User: What surface of the DNA repair protein RecR, from Pseudomonadota, does this nanobody cover?
Target: MRDLLDVKRDPATLCVVEAPVDVMAIEQSASFRGHYYVLMGHLSPIDGIGPEQLGLDALCERFDAGEINEVILATNPTVEGEATAYYISERARSAEITVSRIAHGVPLGGELEYTDANTLAHALSGRTVMRE
Starting nanobody: EVQLVESGGGLVQAGGSLRLSCAASGFTVSGYFFYWYRQAPGKEREWVAAIDDENTTYYADSVKGRFTISRDNSKNTVYLQMNSLKPEDTAVYYCNVLLRLEEGLYPSYWGQGTQVTVSS

Predicted complex (target, then binder):
């Protein structure tokens, strides 16, 4: 596995995104060196998408396994993306994981795949630890 | 065990064509997200094309209409057909895959790259 990688990956840092296109955008910046967790969606009460439908139980089991030091919540800056980030942050903090949210530079209501690589790199490097 | 090997790069005159190959081993290419990126010397890495798990294709504006990404399951290979090449297409081209290891967990794997040089 490591023989073909041109960037070492830190398995203790997990970046949570809503869709595979978000991974594409972040990988373009070459600034992130952790692993991805792809939700394939977001929490949406209107669409009936709760934590179980989004598979968050599996994510929380990974939190409880004790091998993750930091979770970066890179869901979209939308009402649904913020709600999803909040839910995950509560579970990760219960497992004593450092939780960060991508920085303010990403436009509210925008999707990550439409944000240029420099803006995403800046948002990742300037991420804010979520405290509570 | 998981490997991606790019090939097909080379020197070509402006207006020419090349087909890049991304040969996969250790997994089958069907049903995964593949991406082509490129990086010119001194420049940031740039996304070029993508093919999703349902074979829908996506392209950067700079290559739309000139480049085509495709998947051949029988050869376990993803291709990038590059037509009407320009000097600004000169770069190392990289293949990237998102595998599905477990629910939610999508590890990203890269090939070593293949050089494309377009002379004017």
């Amino acid at each position: 596995m490591r023989d073909l990688l041109d960037v070492k990956r830190d398995p203790a840092t997990l970046c949570v995104v809503e869709a595979p296109v978000d991974v594409m955008a972040i990988e373009q910046s070459a600034s992130f060196r952790g692993h991805y967790y792809v939700l394939m969606g977001h929490l949406s009460p209107i669409d009936g998408i709760g934590p179980e439908q989004l598979g968050l139980d599996a994510l929380c089991e990974r939190f409880d396994a004790g091998e993750i030091n930091e979770v970066i919540l890179a869901t979209n800056p939308t009402v649904e993306g913020e709600a999803t980030a909040y839910y995950i942050s509560e579970r990760a903090r219960s497992a004593e994981i450092t939780v960060s949210r991508i920085a303010h530079g990403v436009p509210l209501g925008g999707e990550l795949e439409y944000t240029d690589a420099n803006t995403l790199a800046h948002a990742l490097s300037g991420r804010t630890v979520m405290r509570e | 065990e998981v490997q991606l090997v790019e090939s097909g790069g080379g020197l070509v005159q402006a207006g020419g064509s090349l087909r890049l190959s991304c040969a996969a081993s250790g997994f089958t290419v069907s049903g995964y997200f593949f991406y082509w990126y490129r990086q010119a010397p001194g420049k940031e890495r740039e996304w070029v094309a993508a093919i999703d798990d349902e074979n829908t294709t996506y392209y950067a504006d700079s290559v739309k209409g000139r480049f085509t990404i495709s998947r051949d399951n029988s050869k376990n290979t993803v291709y990038l057909q590059m037509n009407s090449l320009k000097p600004e297409d000169t770069a190392v081209y990289y293949c990237n895959v998102l595998l599905r290891l477990e629910e939610g967990l999508y590890p990203s794997y890269w090939g070593q790259g293949t050089q494309v040089t377009v002379s004017s």

Model: It covers a helix carrying the target's P20, M24 and E27, a strand from H35 to V38, and another helix around R62. The binder's CDR3 loop runs along the strand, while CDR1 and framework residues meet the first helix. Numbering is sequential along each chain, not an antibody scheme. All structures and outcomes here are computed, with nothing measured.

User: Does the Y35D, L105G design retain less affinity than the start?

Model: Yes, far less is predicted. The binder's Y35, in CDR1, hydrogen-bonds to the backbone of target P20 and rests on M24, while L105 in CDR3 grazes the target's L14, Y36, Y37 and R62. The variant has no reliable pose. Lost nonpolar surface may be responsible, but neither edit is isolated.

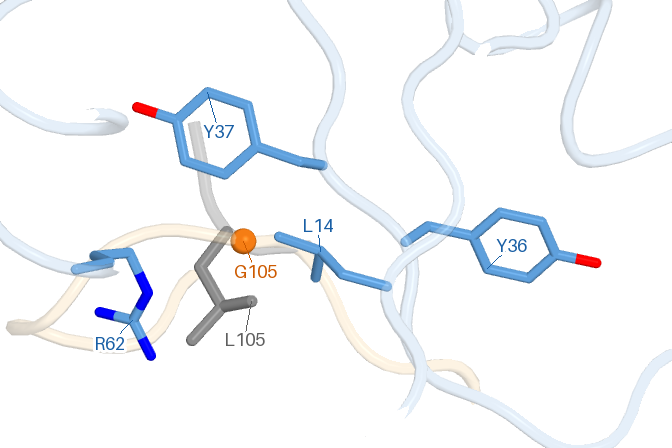
L105G is overlaid on the earlier pose, with the old side chain gray, the new residue orange and target L14, Y36, Y37 and R62 blue. Here and below, any dashes link polar atoms that lie close in one sampled model; some don't hold up in repeat predictions, and the text doesn't count them.

User: Is the G104N, S108K design a poorer binder?

Model: Yes, it is predicted to be much poorer. In CDR3, G104 pairs backbones with target V38, and S108 hydrogen-bonds to target E27. Lysine might seem to suit that acid, yet no dependable pose emerges to show what goes amiss.

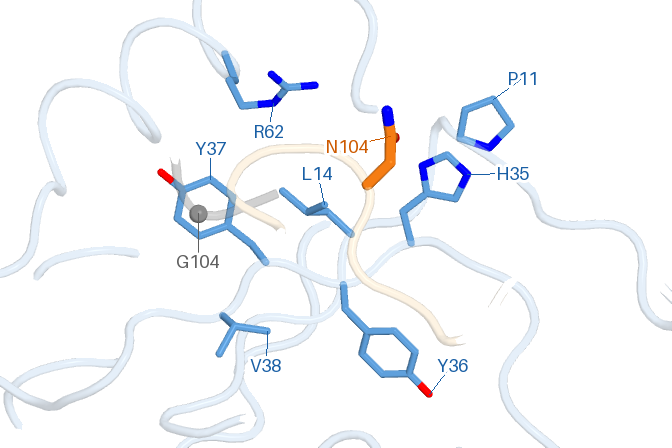
G104N is overlaid on the earlier pose beside the target's H35 to V38 strand.

User: Do Y35F and G104S strengthen the hold?

Model: No, modelled binding gets far weaker. Phenylalanine lacks the hydroxyl that bonds to target P20, and serine adds a side chain where the loop meets target V38. The binder's placement becomes uncertain, and either edit or their combination could be the cause.

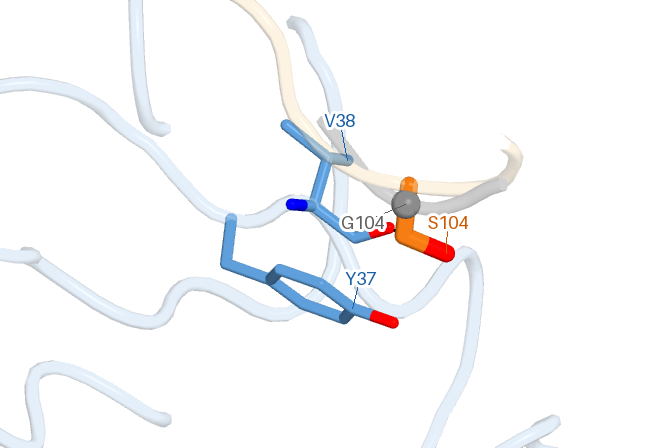
G104S is shown with target Y37 and V38.

User: What do E103D and G104M do to affinity?

Model: They sharply reduce predicted affinity. The binder's E103 makes a backbone hydrogen bond with target Y37 and leans on A58. Shortening it while enlarging its neighbour may disturb CDR3's fit along the strand, though there is no trustworthy pose to confirm that.

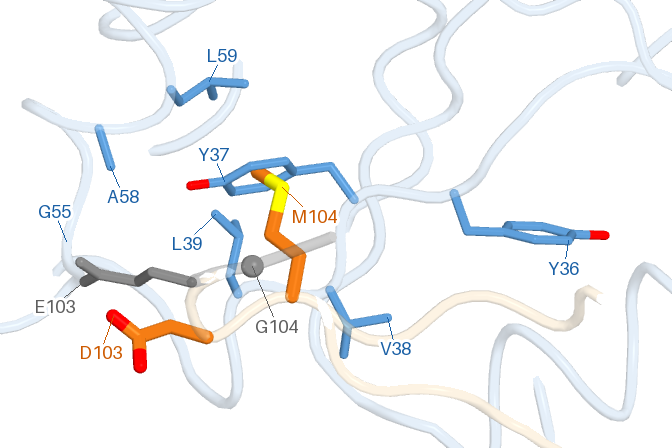
E103D and G104M are overlaid on the earlier pose near target Y37, V38 and A58.

User: Does the P107T design retain less affinity?

Model: No, it is predicted to hold far more, and it becomes the parent for the next edits. This CDR3 proline has no lasting target contact, and threonine only brushes target R9 and H35. Nearby, however, binder L101 settles on target H35, S108 presses against target E27, and E103 trades its contact with target A58 for a backbone hydrogen bond with R62. Proline restricts the backbone, so replacing it plausibly lets the loop seat better.

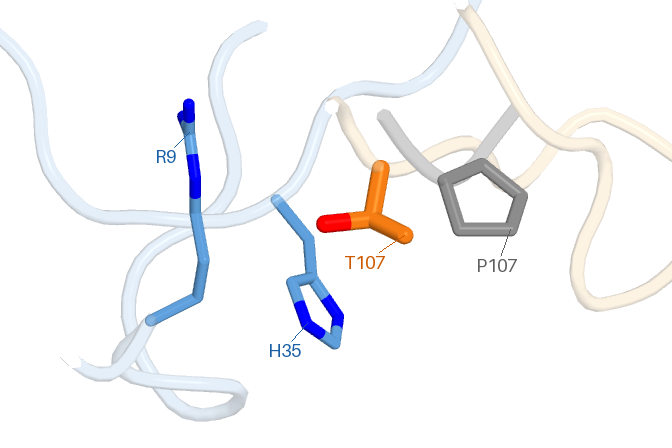
P107T is shown with target R9 and H35.

User: Is the F33Y, S108N design a poorer binder than this parent?

Model: No, it is a better one in the prediction, and both edits carry forward. In CDR1, tyrosine covers target P20 as phenylalanine does. N108 stays against target E27 without serine's hydrogen bond, while binder N96 gains a bond to E27 and W110 reaches target L4. The gain may be indirect, and neither edit can claim it alone.

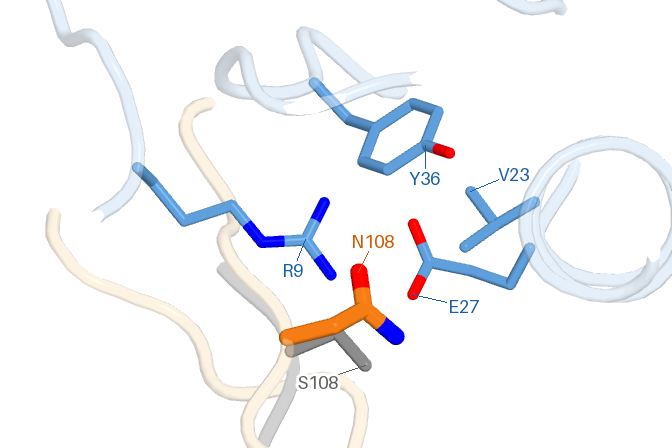
S108N is shown with target R9, V23, E27 and Y36.

User: Do Y35M and Y106L tighten the grip?

Model: No, computed binding is far weaker. In CDR3, Y106 pairs backbones with target Y36 and lies against V38, while binder Y35 covers target M24. No convincing pose remains, perhaps because these aliphatic side chains cannot replace two broad rings together.

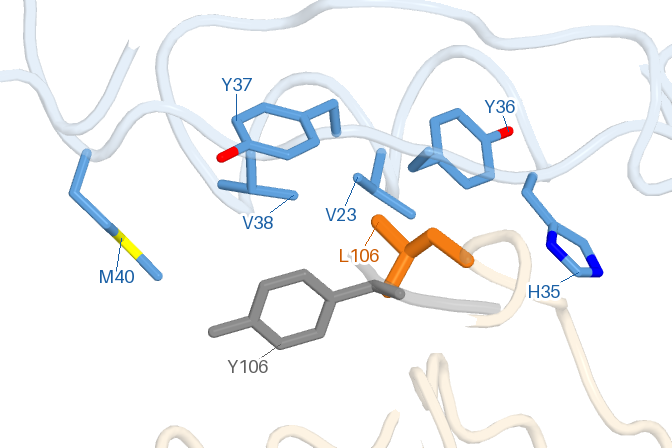
Y106L is overlaid on the earlier pose near target Y36, V38 and M40.

User: What does Y33R do to affinity?

Model: It greatly reduces predicted affinity. Arginine still touches target P20, but binder Y35 loses its hydrogen bond there, and a new contact between framework E44 and target N118 does not compensate. A long, charged side chain probably suits this nonpolar spot poorly.

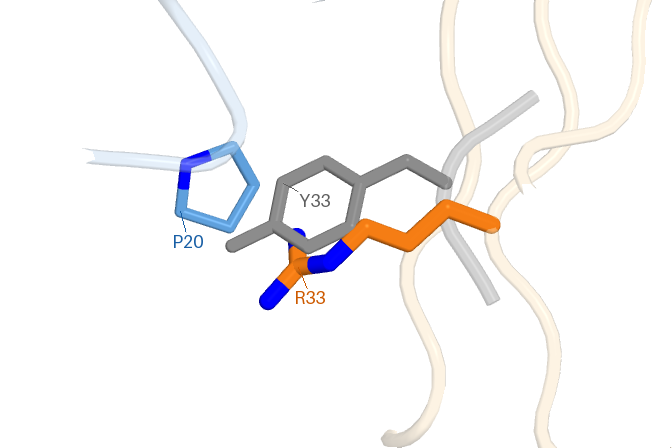
Y33R is shown with target P20.

User: Does G104N alone retain less affinity than the parent?

Model: No, about the same is expected, and the parent keeps glycine. Asparagine preserves the backbone pairing with target V38, adds a hydrogen bond to that backbone and contacts target Y37. Binder Y106 gains target M40, while W110 loses target L4. Extra contacts thus need not help. This casts suspicion on S108K in the earlier pair, although that design has a different parent.

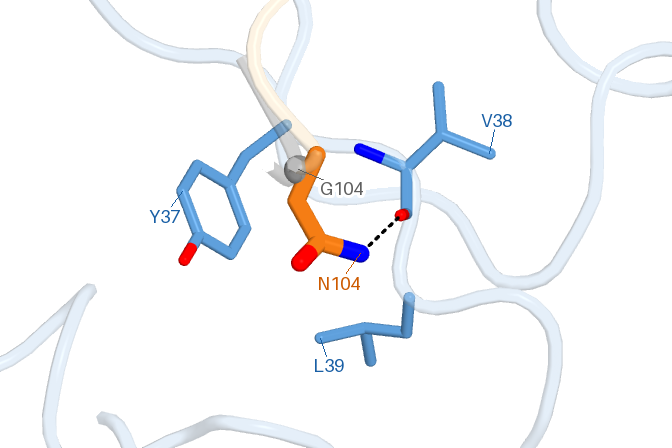
G104N is shown with target Y37, V38 and L39.

User: Is the Y33V design a poorer binder?

Model: No, it is modelled as roughly equivalent, and tyrosine stays. Valine only skims target P20, so a ring here seems dispensable. That suggests arginine's penalty comes from what it introduces, more than from the missing tyrosine.

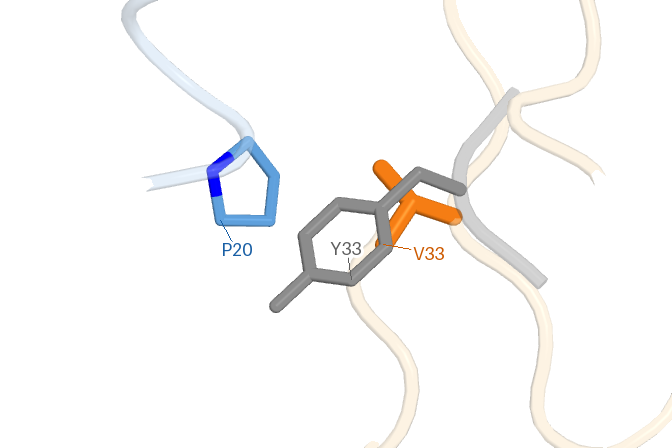
Y33V is shown with target P20.

User: Do L98Q and N108S strengthen binding?

Model: No, predicted binding weakens. In CDR3, L98 sits against target P20 and V23. Glutamine keeps the V23 contact and hydrogen-bonds to the P20 backbone, while S108 bonds to target E27 and makes a backbone hydrogen bond with R9. But the binder shifts, and its Y35 and N96 lose their bonds to target P20 and E27. A polar group on a nonpolar patch may be costly, though the edits are not separated.

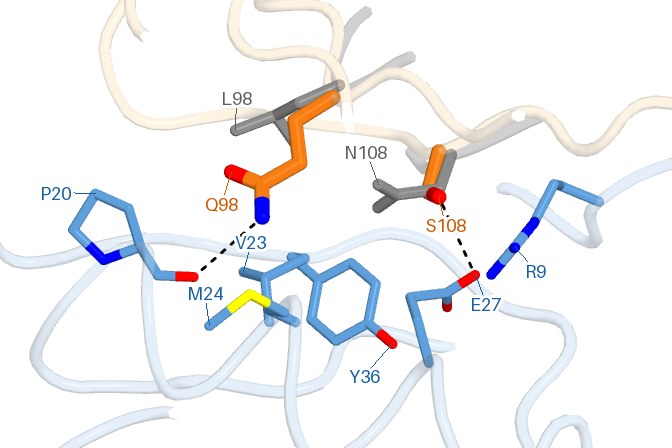
L98Q and N108S are shown with target R9, P20, V23 and E27.

User: How do Y106T and T107L affect affinity?

Model: They reduce it steeply in the prediction. In the parent, Y106 rests on target V38 and T107 now sits against target H35, whereas the variant cannot be placed with confidence. Both designs that replace Y106 fare badly, hinting that its ring matters, but each includes another edit.

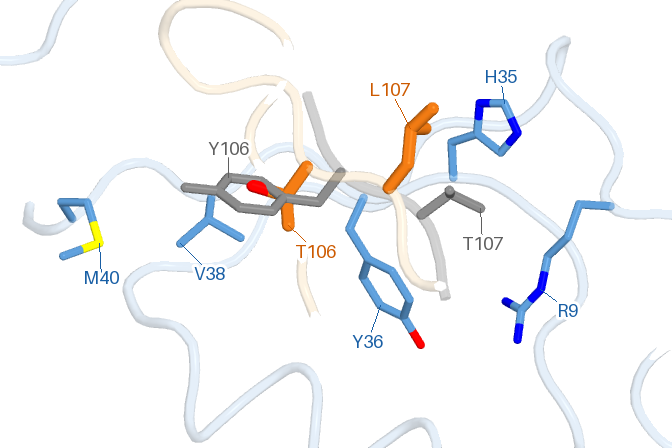
Y106T and T107L are overlaid on the earlier pose near target H35, Y36 and V38.

User: Does the Y35F, L105F design retain less affinity?

Model: No, it is predicted to hold more, and it becomes the parent. Where leucine makes only glancing contact, F105 nestles against the target's L14, Y37, L59 and R62. F35 stays on target M24 but gives up the P20 hydrogen bond, which is evidently not essential here. Better filling of the largely nonpolar patch around F105 is the likely benefit, although this pair cannot establish that.

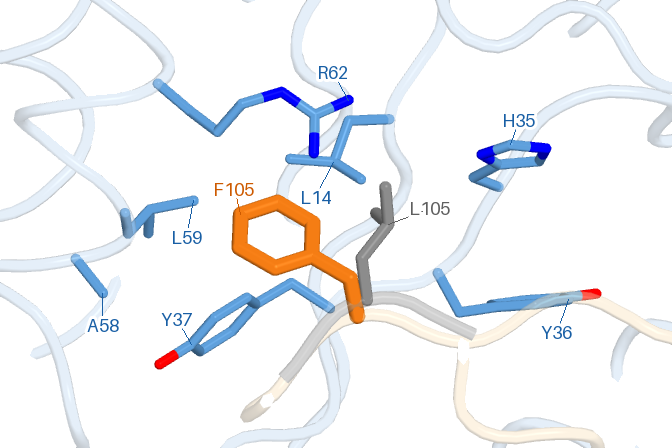
L105F is shown with target L14, Y37, L59 and R62.

User: Is the Y59L, N96E design a poorer binder?

Model: Yes, a far poorer one is predicted. Binder position 59, in CDR2, has no persistent target contact either way. At the base of CDR3, N96 lightly touches target E27 in this parent, and glutamate puts a negative charge against that acid. Binder W110 also loses its packing on E27, though Y94 gains target L5. Repulsion is the natural inference, without excluding an effect of Y59L.

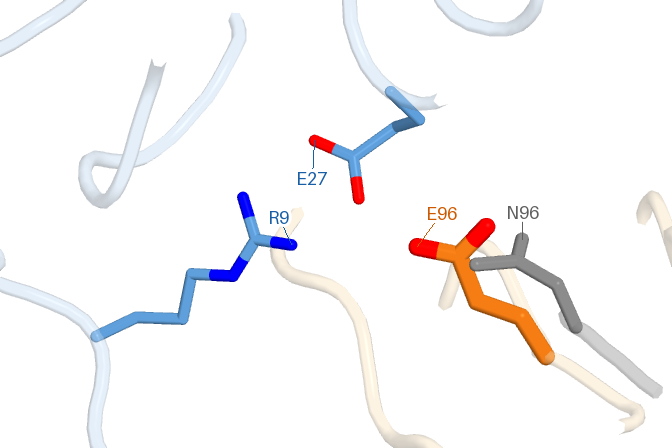
N96E is shown with target R9 and E27.

User: Does L101Q strengthen the hold?

Model: No, modelled binding gets weaker. This CDR3 leucine lies against target H35, while glutamine finds no stable partner. The histidine ring seems to favor a nonpolar neighbour here.

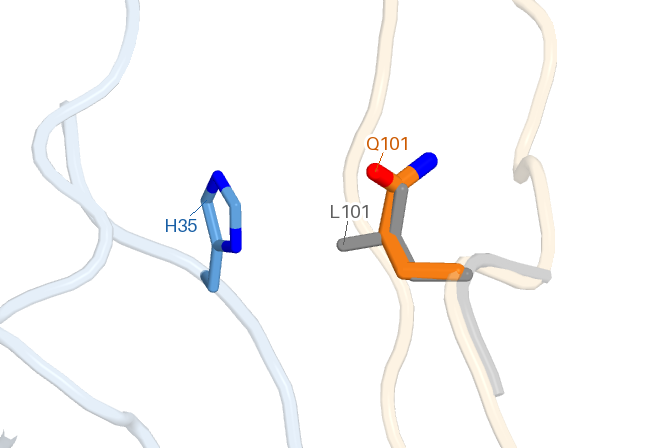
L101Q is shown with target H35.

User: What does F105M do to affinity?

Model: It lowers predicted affinity. Methionine keeps the target's L14, Y37 and R62 but misses L59. This single edit supports the idea that a broad, rigid ring fills the site better than a flexible chain.

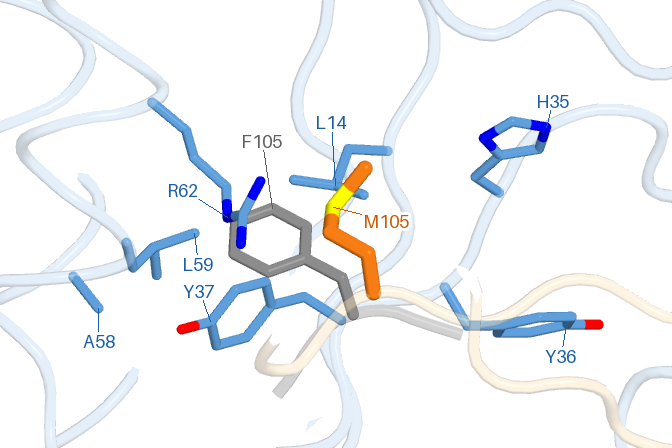
F105M is shown with target L14, Y37, L59 and R62.

User: Which design is best overall, and what does this target want?

Model: The best carries F33Y, Y35F, L105F, P107T and S108N. It has a confidently modelled interface and is predicted to bind far better than the start.
Final nanobody: EVQLVESGGGLVQAGGSLRLSCAASGFTVSGYYFFWYRQAPGKEREWVAAIDDENTTYYADSVKGRFTISRDNSKNTVYLQMNSLKPEDTAVYYCNVLLRLEEGFYTNYWGQGTQVTVSS

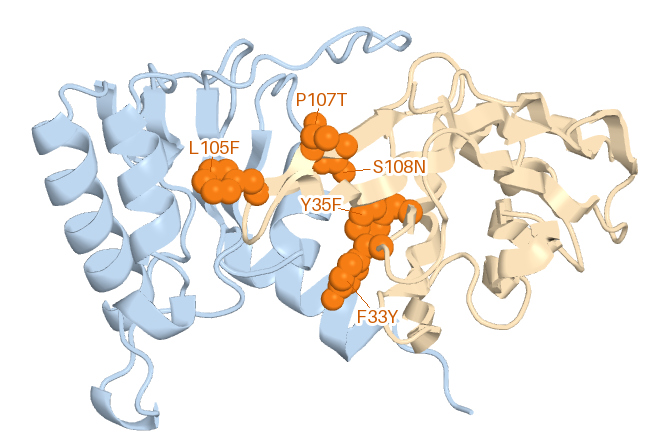
The whole final complex shows the target in pale blue and the binder in pale orange, with side chains that differ from the start as orange spheres.

The predictions favor a CDR3 whose positions 104 and 106 pair backbones with target V38 and Y36. Around that pairing, they favor phenylalanine at 105 for the patch by target L14 and L59, leucine at 101 against target H35, and threonine over proline at 107. Keeping the binder's L98 and Y106 and an aromatic ring at 35 also looks sensible, though that evidence comes from paired edits. Framework Y37, W47 and W110, never edited, hold the target helix at M24, E27 and Q28.

Near target E27, the predictions favor neutral polar side chains, with asparagine at binder positions 96 and 108. Position 33 tolerates valine, and 104 can tolerate asparagine. They disfavor arginine at 33, glutamine at 101, methionine at 105 and, less certainly, an acid at 96 or lysine at 108.